# Mutations in a minibinder modelled against a fungal lectin domain

The starting design is a 69-residue minibinder with three helices. It sits mainly on loops of a ricin B lectin domain-containing protein from Orbiliaceae, represented by what may be a single domain.

Target sequence: MPAVPQTNASTPAVVLQSGNYSIATVRDPTGAQFYLSRSPSEDRSLLPKPVLVLPKPVTRSPWKITRNSDGTYTIENGGAPVVNIKGQLFAQLQAQAGVETRWRITSVHWQGRDQFIIESVDRAAGWSLKTTDAASVFSFVQPEIKPLASTRSIPPQYQASARFVIQRI

Starting design: MREKIEALSDEELRFYIRSLEGFIEELRKIIASGKADEWELNNLKIMLPFFERVLKEFKEVLEEKERRR

The two are predicted to dock like this:
């Protein structure tokens, strides 16, 4: 009988369930982490509001994430679903016909617990933090939607700027 | 908000201050450029003073922590 305790060498694939969540950046080596949020202070119009990356004390939560019947997700803050406007994330306060509100959320648990990438339905682009010099410096500015790079390995590895920690509140 | 800011480490505070300063400068540039759509501009003008107050709060907390050393 081996002396080594039996361990679970792999984490089962995670399908994110509908619920209320925080959406955060991957922690940097100093432990710093930011949160995706609408601004706590917005104008009173019903025009789209930017989604920002903010320090936790300033965030507006929760994110309501709904798994749709086709396996895509709707991601809402304050009742407003996230949409792509000109390559950036906005909470759309007024529904408009023909505007895509569905996203793919895919576990990348091999890179860390509760880690996911978020992609357009066609997977041609995904959510990413803006960086100033490659992927080593995160920014408070509005995240962008752009093609995501991954390694050719199996499983693929994504840059930290494209990975998000999604945790039930 | 203040209590949650006080819970941050000194290193987190310094990092957030630097990041907020960069963000505020970008907001100021977008507002000054005249290139933002009107709907974006109105919201940016509300957001900017809010984040200026947030930055002030972070700096005050860091300064108070440094005085206690």
């Amino acid at each position: 009988m081996p002396a080594v305790p039996q361990t679970n060498a792999s984490t089962p694939a995670v399908v994110l369930q509908s619920g209320n969540y925080s959406i955060a950046t991957v922690r940097d080596p100093t432990g710093a982490q930011f949160y995706l949020s609408r601004s706590p202070s917005e104008d009173r119009s019903l025009l789209p509001k930017p989604v920002l990356v903010l320090p936790k004390p300033v965030t507006r939560s929760p994110w309501k994430i709904t798994r749709n019947s086709d396996g895509t997700y709707t991601i809402e803050n304050g009742g407003a679903p996230v949409v792509n406007i000109k390559g950036q994330l906005f909470a759309q306060l007024q529904a408009q016909a023909g505007v895509e509100t569905r996203w793919r959320i895919t576990s990348v648990h091999w890179q860390g617990r509760d880690q996911f990438i978020i992609e357009s339905v066609d997977r041609a682009a995904g959510w990413s933090l803006k960086t100033t010099d490659a992927a080593s410096v995160f920014s408070f500015v509005q995240p962008e939607i752009k093609p995501l790079a991954s390694t050719r390995s199996i499983p693929p590895q994504y840059q930290a700027s494209a990975r998000f920690v999604i945790q039930r509140i | 908000m203040r209590e949650k800011i006080e819970a941050l480490s000194d290193e987190e505070l310094r990092f957030y201050i630097r990041s907020l300063e960069g963000f505020i400068e970008e907001l100021r540039k977008i507002i000054a450029s005249g290139k933002a759509d009107e709907w974006e501009l109105n919201n940016l003008k509300i957001m900017l003073p809010f984040f200026e107050r947030v930055l002030k709060e972070f700096k005050e907390v860091l300064e108070e922590k440094e005085r206690r050393r």

The binder's first helix and flanking loops lie against target Pro57. Its second helix covers target Ala32 to Phe34, Pro55, Phe140 and Val141. Its third runs along target Ser39 to Asp43 and reaches the strand residues Leu52, Leu54 and Phe90.

All structures, and all gains, losses and neutral results, are estimated by computation, not measured. Each trial makes one mutation in the template, the best design so far, and is compared with it.

## 1. Tyr16 to Met

Binder Tyr16, in helix 2, rests against target Phe34 and Pro55 and hydrogen-bonds to the backbone of target Gln33. Methionine brings a large predicted loss. It keeps the nonpolar contacts but not the hydrogen bond, suggesting that the site needs tyrosine's hydroxyl, its rigid ring, or both.

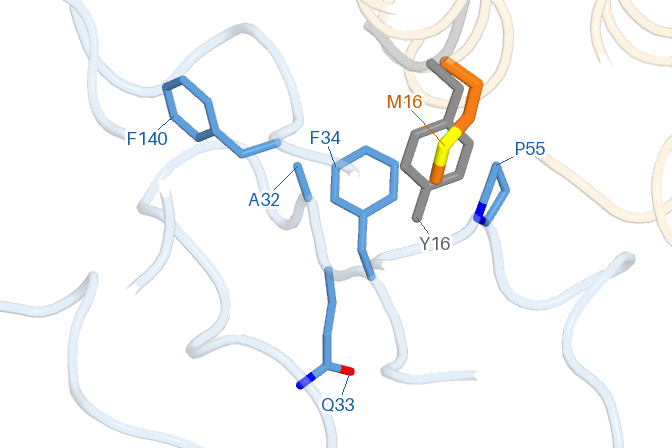
Binder Tyr16 to Met near target Gln33, Phe34 and Pro55, with the old side chain gray, the new one orange and target residues blue. In every panel, a dashed line is a polar contact in that particular model; some don't hold up in repeat predictions, and the text doesn't count them.

## 2. Phe58 to Ile

In helix 3, binder Phe58 only grazes target Pro55 and Val58. The mutation is predicted to be very harmful. Isoleucine makes no lasting contact with the target. So light a contact hardly explains the result, though the ring may also support the binder's own helices.

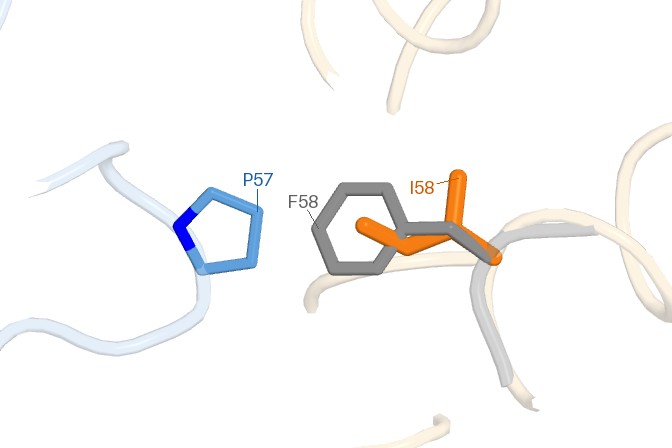
Binder Phe58 to Ile near target Pro57, with the old binder overlaid on the new pose.

## 3. Ser19 to Ile

Binder Ser19, in helix 2, lies against target Phe34 and Phe140. Isoleucine gives a large predicted loss, and the variant cannot be placed reliably on the target. A branched side chain may be too bulky beside these rings, even though they are hydrophobic.

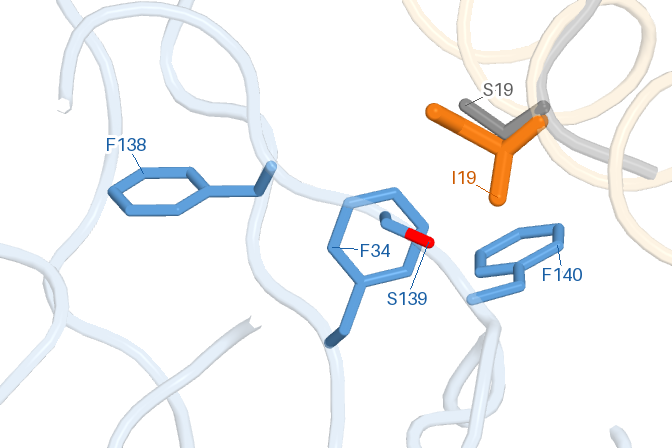
Binder Ser19 to Ile near target Phe34, Phe138 and Phe140, with the variant overlaid on the earlier pose.

## 4. Phe50 to Leu

The ring of binder Phe50, in helix 3, covers target Pro40 and Ser41. Leucine is predicted to be very harmful, and the binding arrangement becomes uncertain. Aromatic faces stack well on proline, which leucine probably cannot imitate.

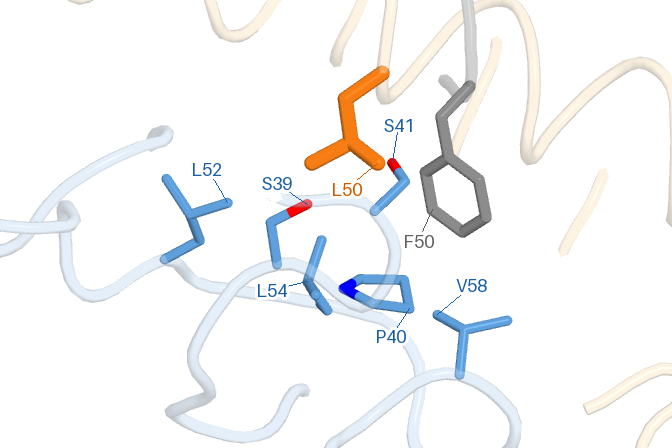
Binder Phe50 to Leu near target Ser39, Pro40 and Ser41.

## 5. Glu26 to Met

Binder Glu26, in helix 2, just brushes target Val141. The result is a predicted loss. Methionine finds no steady partner on the target, so the mutation may trade a well-solvated charge for exposed hydrophobic surface.

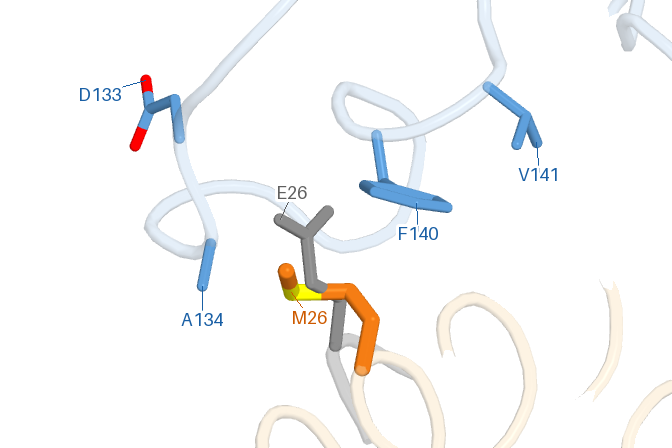
Binder Glu26 to Met near target Phe140 and Val141.

## 6. Phe23 to Gln

Binder Phe23, in helix 2, meets target Phe140 and Val141. Glutamine is predicted to be harmful. It retains only target Val141, and the binder shifts: its Phe50 reaches target Leu54, while its Ser19, Trp39 and Ile46 leave target Phe140, Leu47 and Ser41, respectively. A polar side chain seems a poor match for this nonpolar patch.

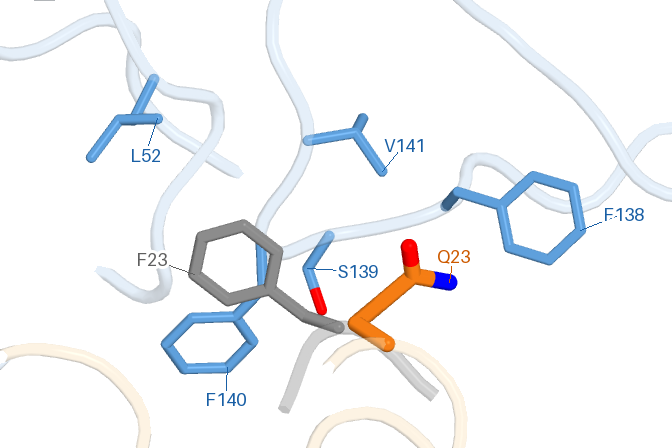
Binder Phe23 to Gln near target Leu52, Phe140 and Val141.

## 7. Glu12 to Phe

Binder Glu12, in helix 2, has no consistent contact with the target. A large predicted loss follows the mutation. The new ring touches target Gly31, while binder Met47 loses target Ser39. Glycine offers no side chain to nest against, so the ring may gain too little to offset removing a surface charge.

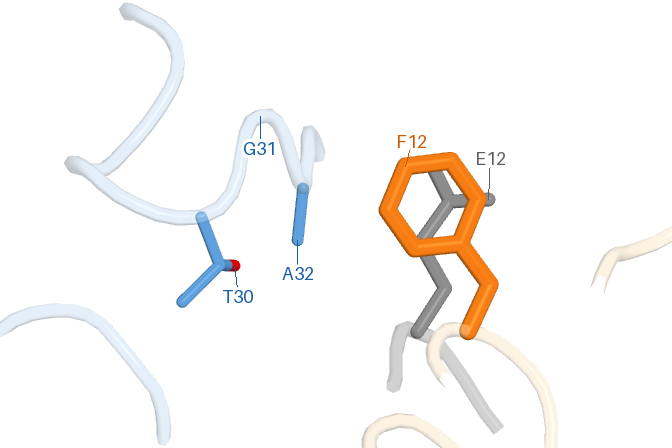
Binder Glu12 to Phe near target Thr30, Gly31 and Ala32.

## 8. Met47 to Pro

Within helix 3, binder Met47 contacts target Ser39 and Leu52. Proline is predicted to be very harmful, and no dependable placement of the binder emerges. Proline lacks both methionine's reach and a backbone NH, so it probably distorts a helix that carries much of the interface.

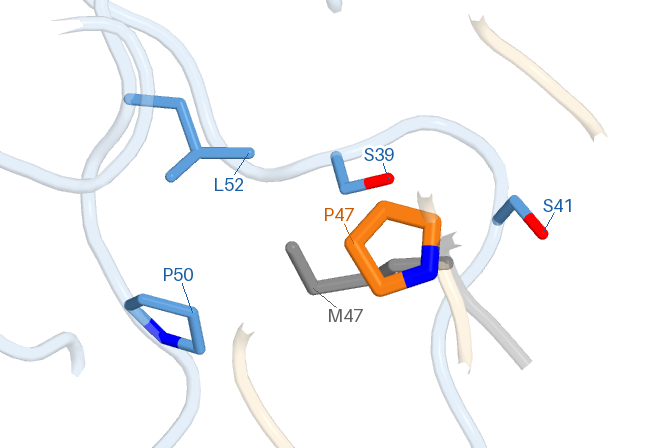
Binder Met47 to Pro near target Ser39 and Leu52.

## 9. Leu20 to Phe

Binder Leu20, in helix 2, leans on target Phe140. The predicted loss with phenylalanine is large. The ring contacts target Pro55 instead, binder Asn43 picks up target Pro50, and binder Ile46 loses target Ser41. The extra bulk may unsettle how the neighbouring helix sits.

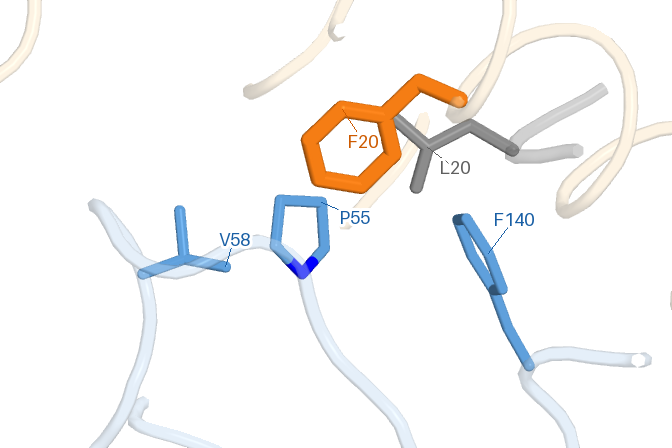
Binder Leu20 to Phe near target Pro55, Val58 and Phe140.

## 10. Glu26 to Ile

The template's Glu26 is at the interface edge, in faint contact with target Val141. Isoleucine produces a large predicted loss, although it reaches target Phe140. Binder Met47 also loses target Ser39. Together with the methionine result, this suggests that the position suits a charged, helix-friendly residue better than a hydrophobic one.

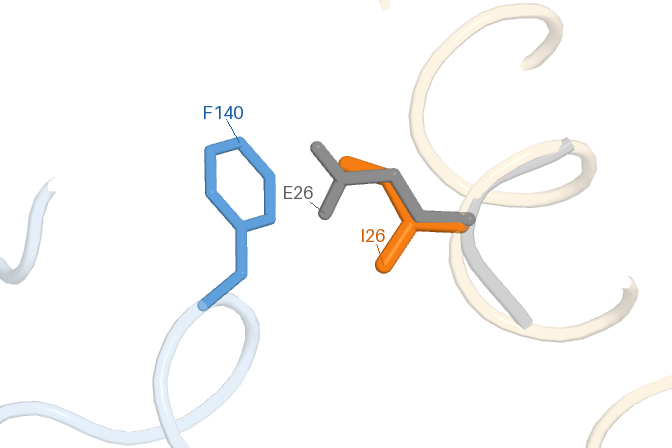
Binder Glu26 to Ile near target Phe140, with the old binder overlaid on the new pose.

## 11. Met47 to Phe

Binder Met47 extends a flexible side chain to target Ser39 and Leu52. Phenylalanine is predicted to be very harmful. It keeps those partners and adds target Pro50, but binder Ser19 and Leu20 both lose target Phe140. The stiff ring may prop helix 2 away from the target, and methionine's adaptable shape may be what neither replacement supplies.

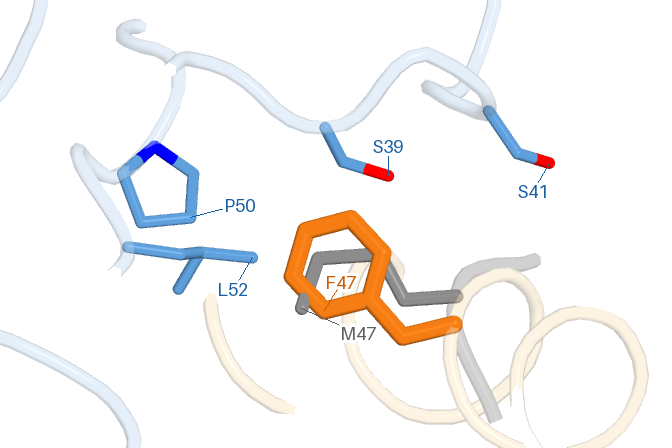
Binder Met47 to Phe near target Ser39, Pro50 and Leu52.

## 12. Asp37 to Gly

Binder Asp37, in the loop before helix 3, forms a salt bridge with target Lys86. Glycine yields a predicted gain, and this variant becomes the template. Gly37 has no steady target contact, but binder Asn42 now hydrogen-bonds to target Asp43. An exposed salt bridge can be worth little, and a more flexible loop may let helix 3 settle better.

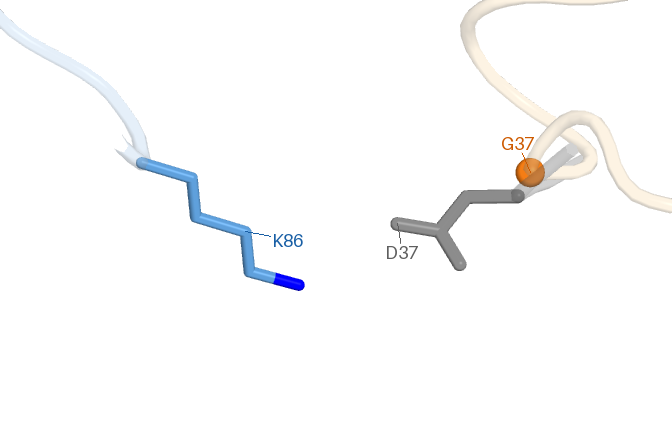
Binder Asp37 to Gly near target Lys86.

## 13. Trp39 to Leu

Early in helix 3, binder Trp39 spans target Leu47, Pro48 and Phe90. Leucine leads to a large predicted loss, despite touching the same residues. Binder Asn43 gains target Pro50 but loses its backbone hydrogen bond to target Asp43, and binder Leu8 and Ser19 leave target Pro57 and Phe140, respectively. The broad indole probably anchors this end more firmly.

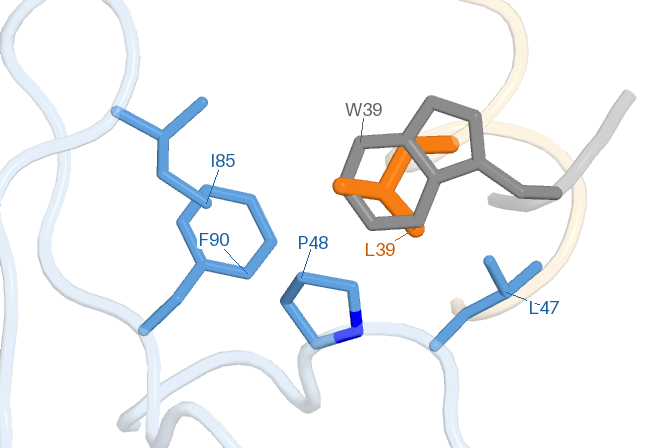
Binder Trp39 to Leu near target Leu47, Pro48 and Phe90.

## 14. Phe23 to Lys

In the current template, binder Phe23 contacts target Leu54, Phe140 and Val141. Lysine is predicted to be very harmful. It holds only target Phe140, and the binder moves, bringing its Trp39 to target Ile85 and Lys86. Binder Tyr16 loses its hydrogen bond, and binder Ser19 leaves target Phe34. A charge is probably costly in these hydrophobic surroundings.

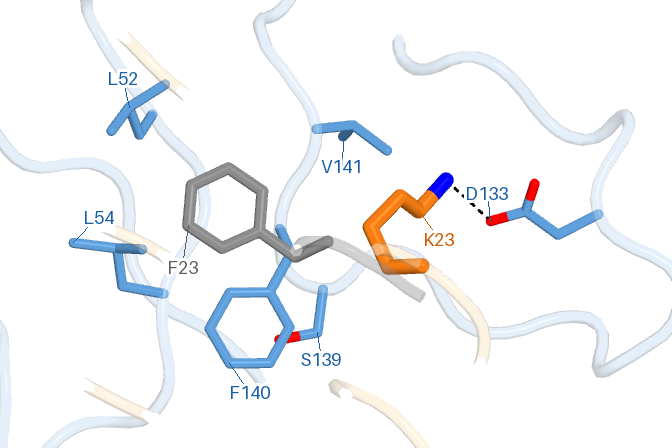
Binder Phe23 to Lys near target Leu54, Phe140 and Val141.

## 15. Asn42 to Lys

Binder Asn42, in helix 3, hydrogen-bonds to target Asp43. The mutation causes a large predicted loss. Lysine touches that aspartate without forming a salt bridge or hydrogen bond, and binder Asn43 loses its backbone hydrogen bond to it. Short-range hydrogen-bond geometry appears to matter more here than opposite charge.

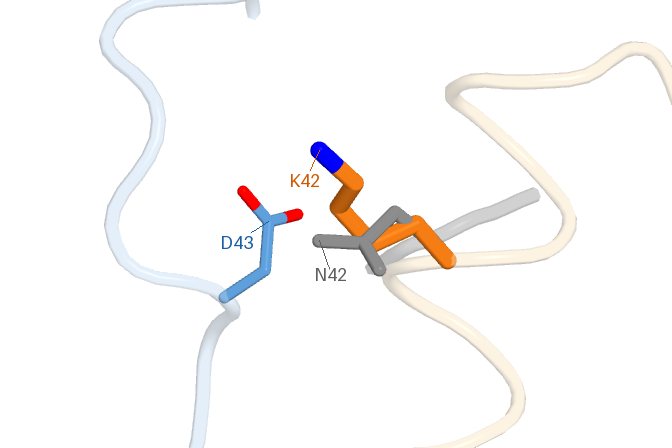
Binder Asn42 to Lys near target Asp43.

## 16. Phe58 to Trp

Binder Phe58 now rests on target Pro57. Tryptophan is predicted to be harmful. It adds target Val58, and binder Tyr16, Phe23 and Phe51 find new contacts. However, binder Lys4 and Leu8 lose target Pro57, and binder Tyr16 loses its hydrogen bond. Given the isoleucine result, phenylalanine may be the best-fitting size, with tryptophan crowding its neighbours.

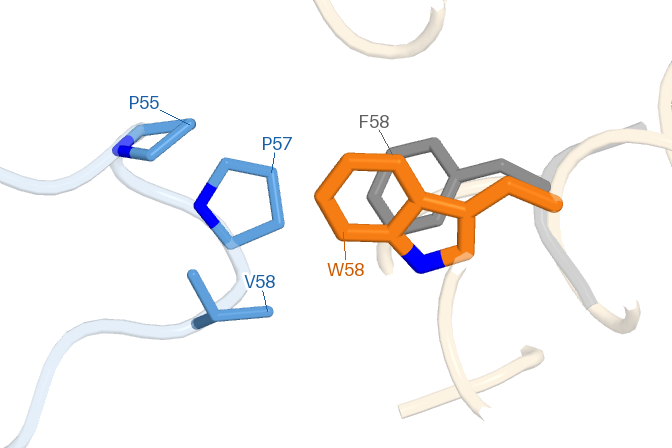
Binder Phe58 to Trp near target Pro55, Pro57 and Val58, with the old binder overlaid on the new pose.

## 17. Phe15 to Val

Binder Phe15, in helix 2, lies against target Ala32, Phe34 and Val137. Valine is predicted to be helpful and joins Gly37 in the template. It keeps target Ala32 and Phe34 but not Val137, while binder Phe58 gains target Pro55. The smaller side chain may allow a closer fit against these loops.

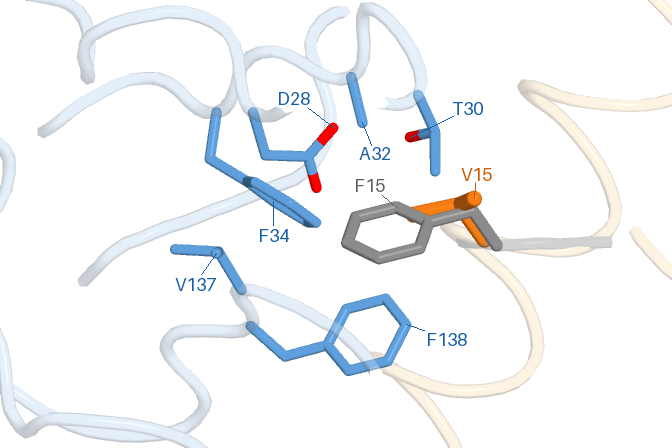
Binder Phe15 to Val near target Ala32, Phe34 and Val137.

## 18. Phe23 to Thr

In this template, binder Phe23 sits against target Leu52. Threonine results in a large predicted loss. It touches target Val141 instead, and contacts rearrange widely: binder Tyr16 gains a hydrogen bond to the backbone of target Lys56, binder Val15 leaves target Phe34, and binder Asn43 loses its hydrogen bonds to target Asp43. Like glutamine and lysine, threonine probably lacks the broad nonpolar surface needed here.

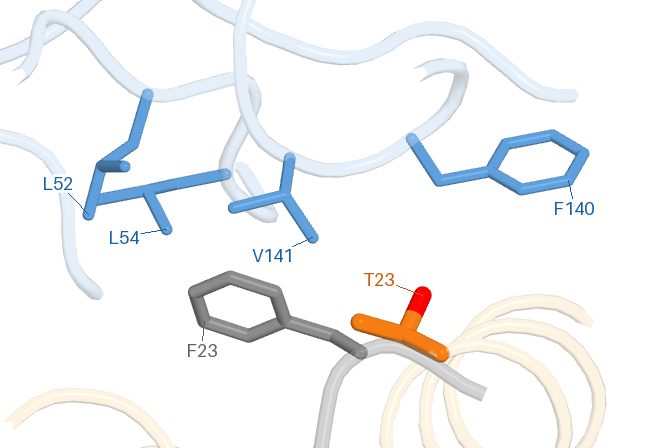
Binder Phe23 to Thr near target Leu52, Leu54 and Val141.

## 19. Glu11 to Asp

Binder Glu11, in helix 2, makes only glancing contact with target Thr30. Aspartate is predicted to be harmless, with no clear gain, and is not carried forward. It has no steady target contact. Keeping the charge at a peripheral position probably leaves little to change.

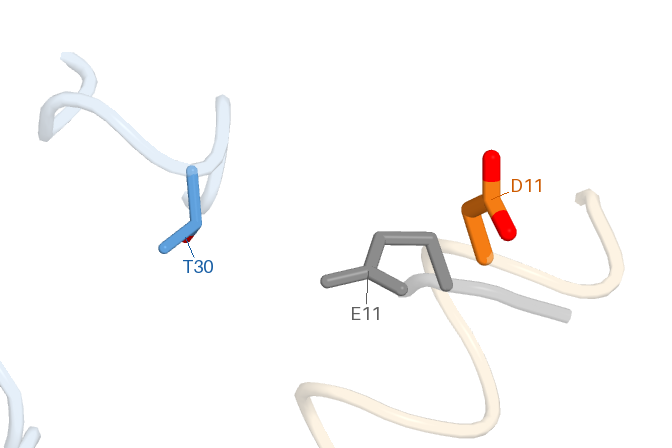
Binder Glu11 to Asp near target Thr30.

## The resulting design and what the target favors

The best design carries Asp37 to Gly and Phe15 to Val. It shows a large predicted gain over the start, and its interface is modelled with confidence.

Final sequence: MREKIEALSDEELRVYIRSLEGFIEELRKIIASGKAGEWELNNLKIMLPFFERVLKEFKEVLEEKERRR

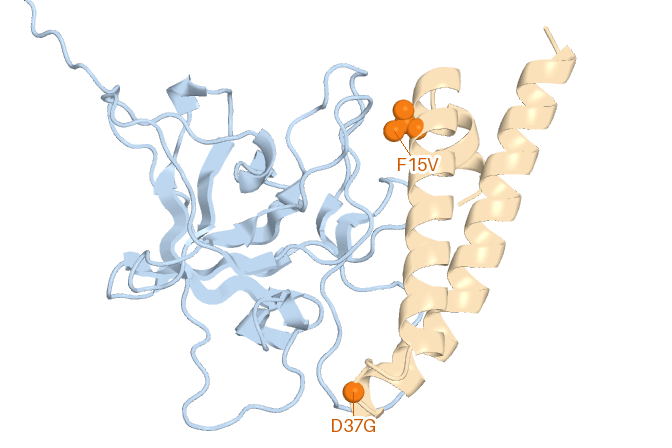
The final complex, with the target pale blue, the binder pale orange and the mutated positions 15 and 37 as orange spheres.

The predictions favor aromatic binder residues over the target's nonpolar and proline-rich surfaces: Tyr16 on target Phe34 and Pro55, Phe23 on target Leu52, Trp39 on target Leu47 and Pro48, Phe50 on target Pro40 and Ser41, and Phe58 on target Pro55 and Pro57. Between them, they favor a small residue at binder position 19, leucine at 20 and flexible methionine at 47. Less bulk is preferred at binder position 15, and glycine at 37, even without the salt bridge.

The favored polar contacts run from binder Tyr16 to the backbone of target Gln33, and from binder Asn43 to target Asp43. Asparagine is also preferred to lysine at neighbouring binder position 42. Binder Ile46, Phe51, Val54 and the N-terminal residues around target Pro57 and Val58 complete the modelled interface, but their requirements are untested.

The predictions disfavor polar replacements for binder Phe23, added bulk at binder positions 19, 20, 47 and 58, proline at 47, and hydrophobic replacements for the binder's edge glutamates at 12 and 26. A new contact is not enough for a predicted gain, particularly when established contacts elsewhere are lost.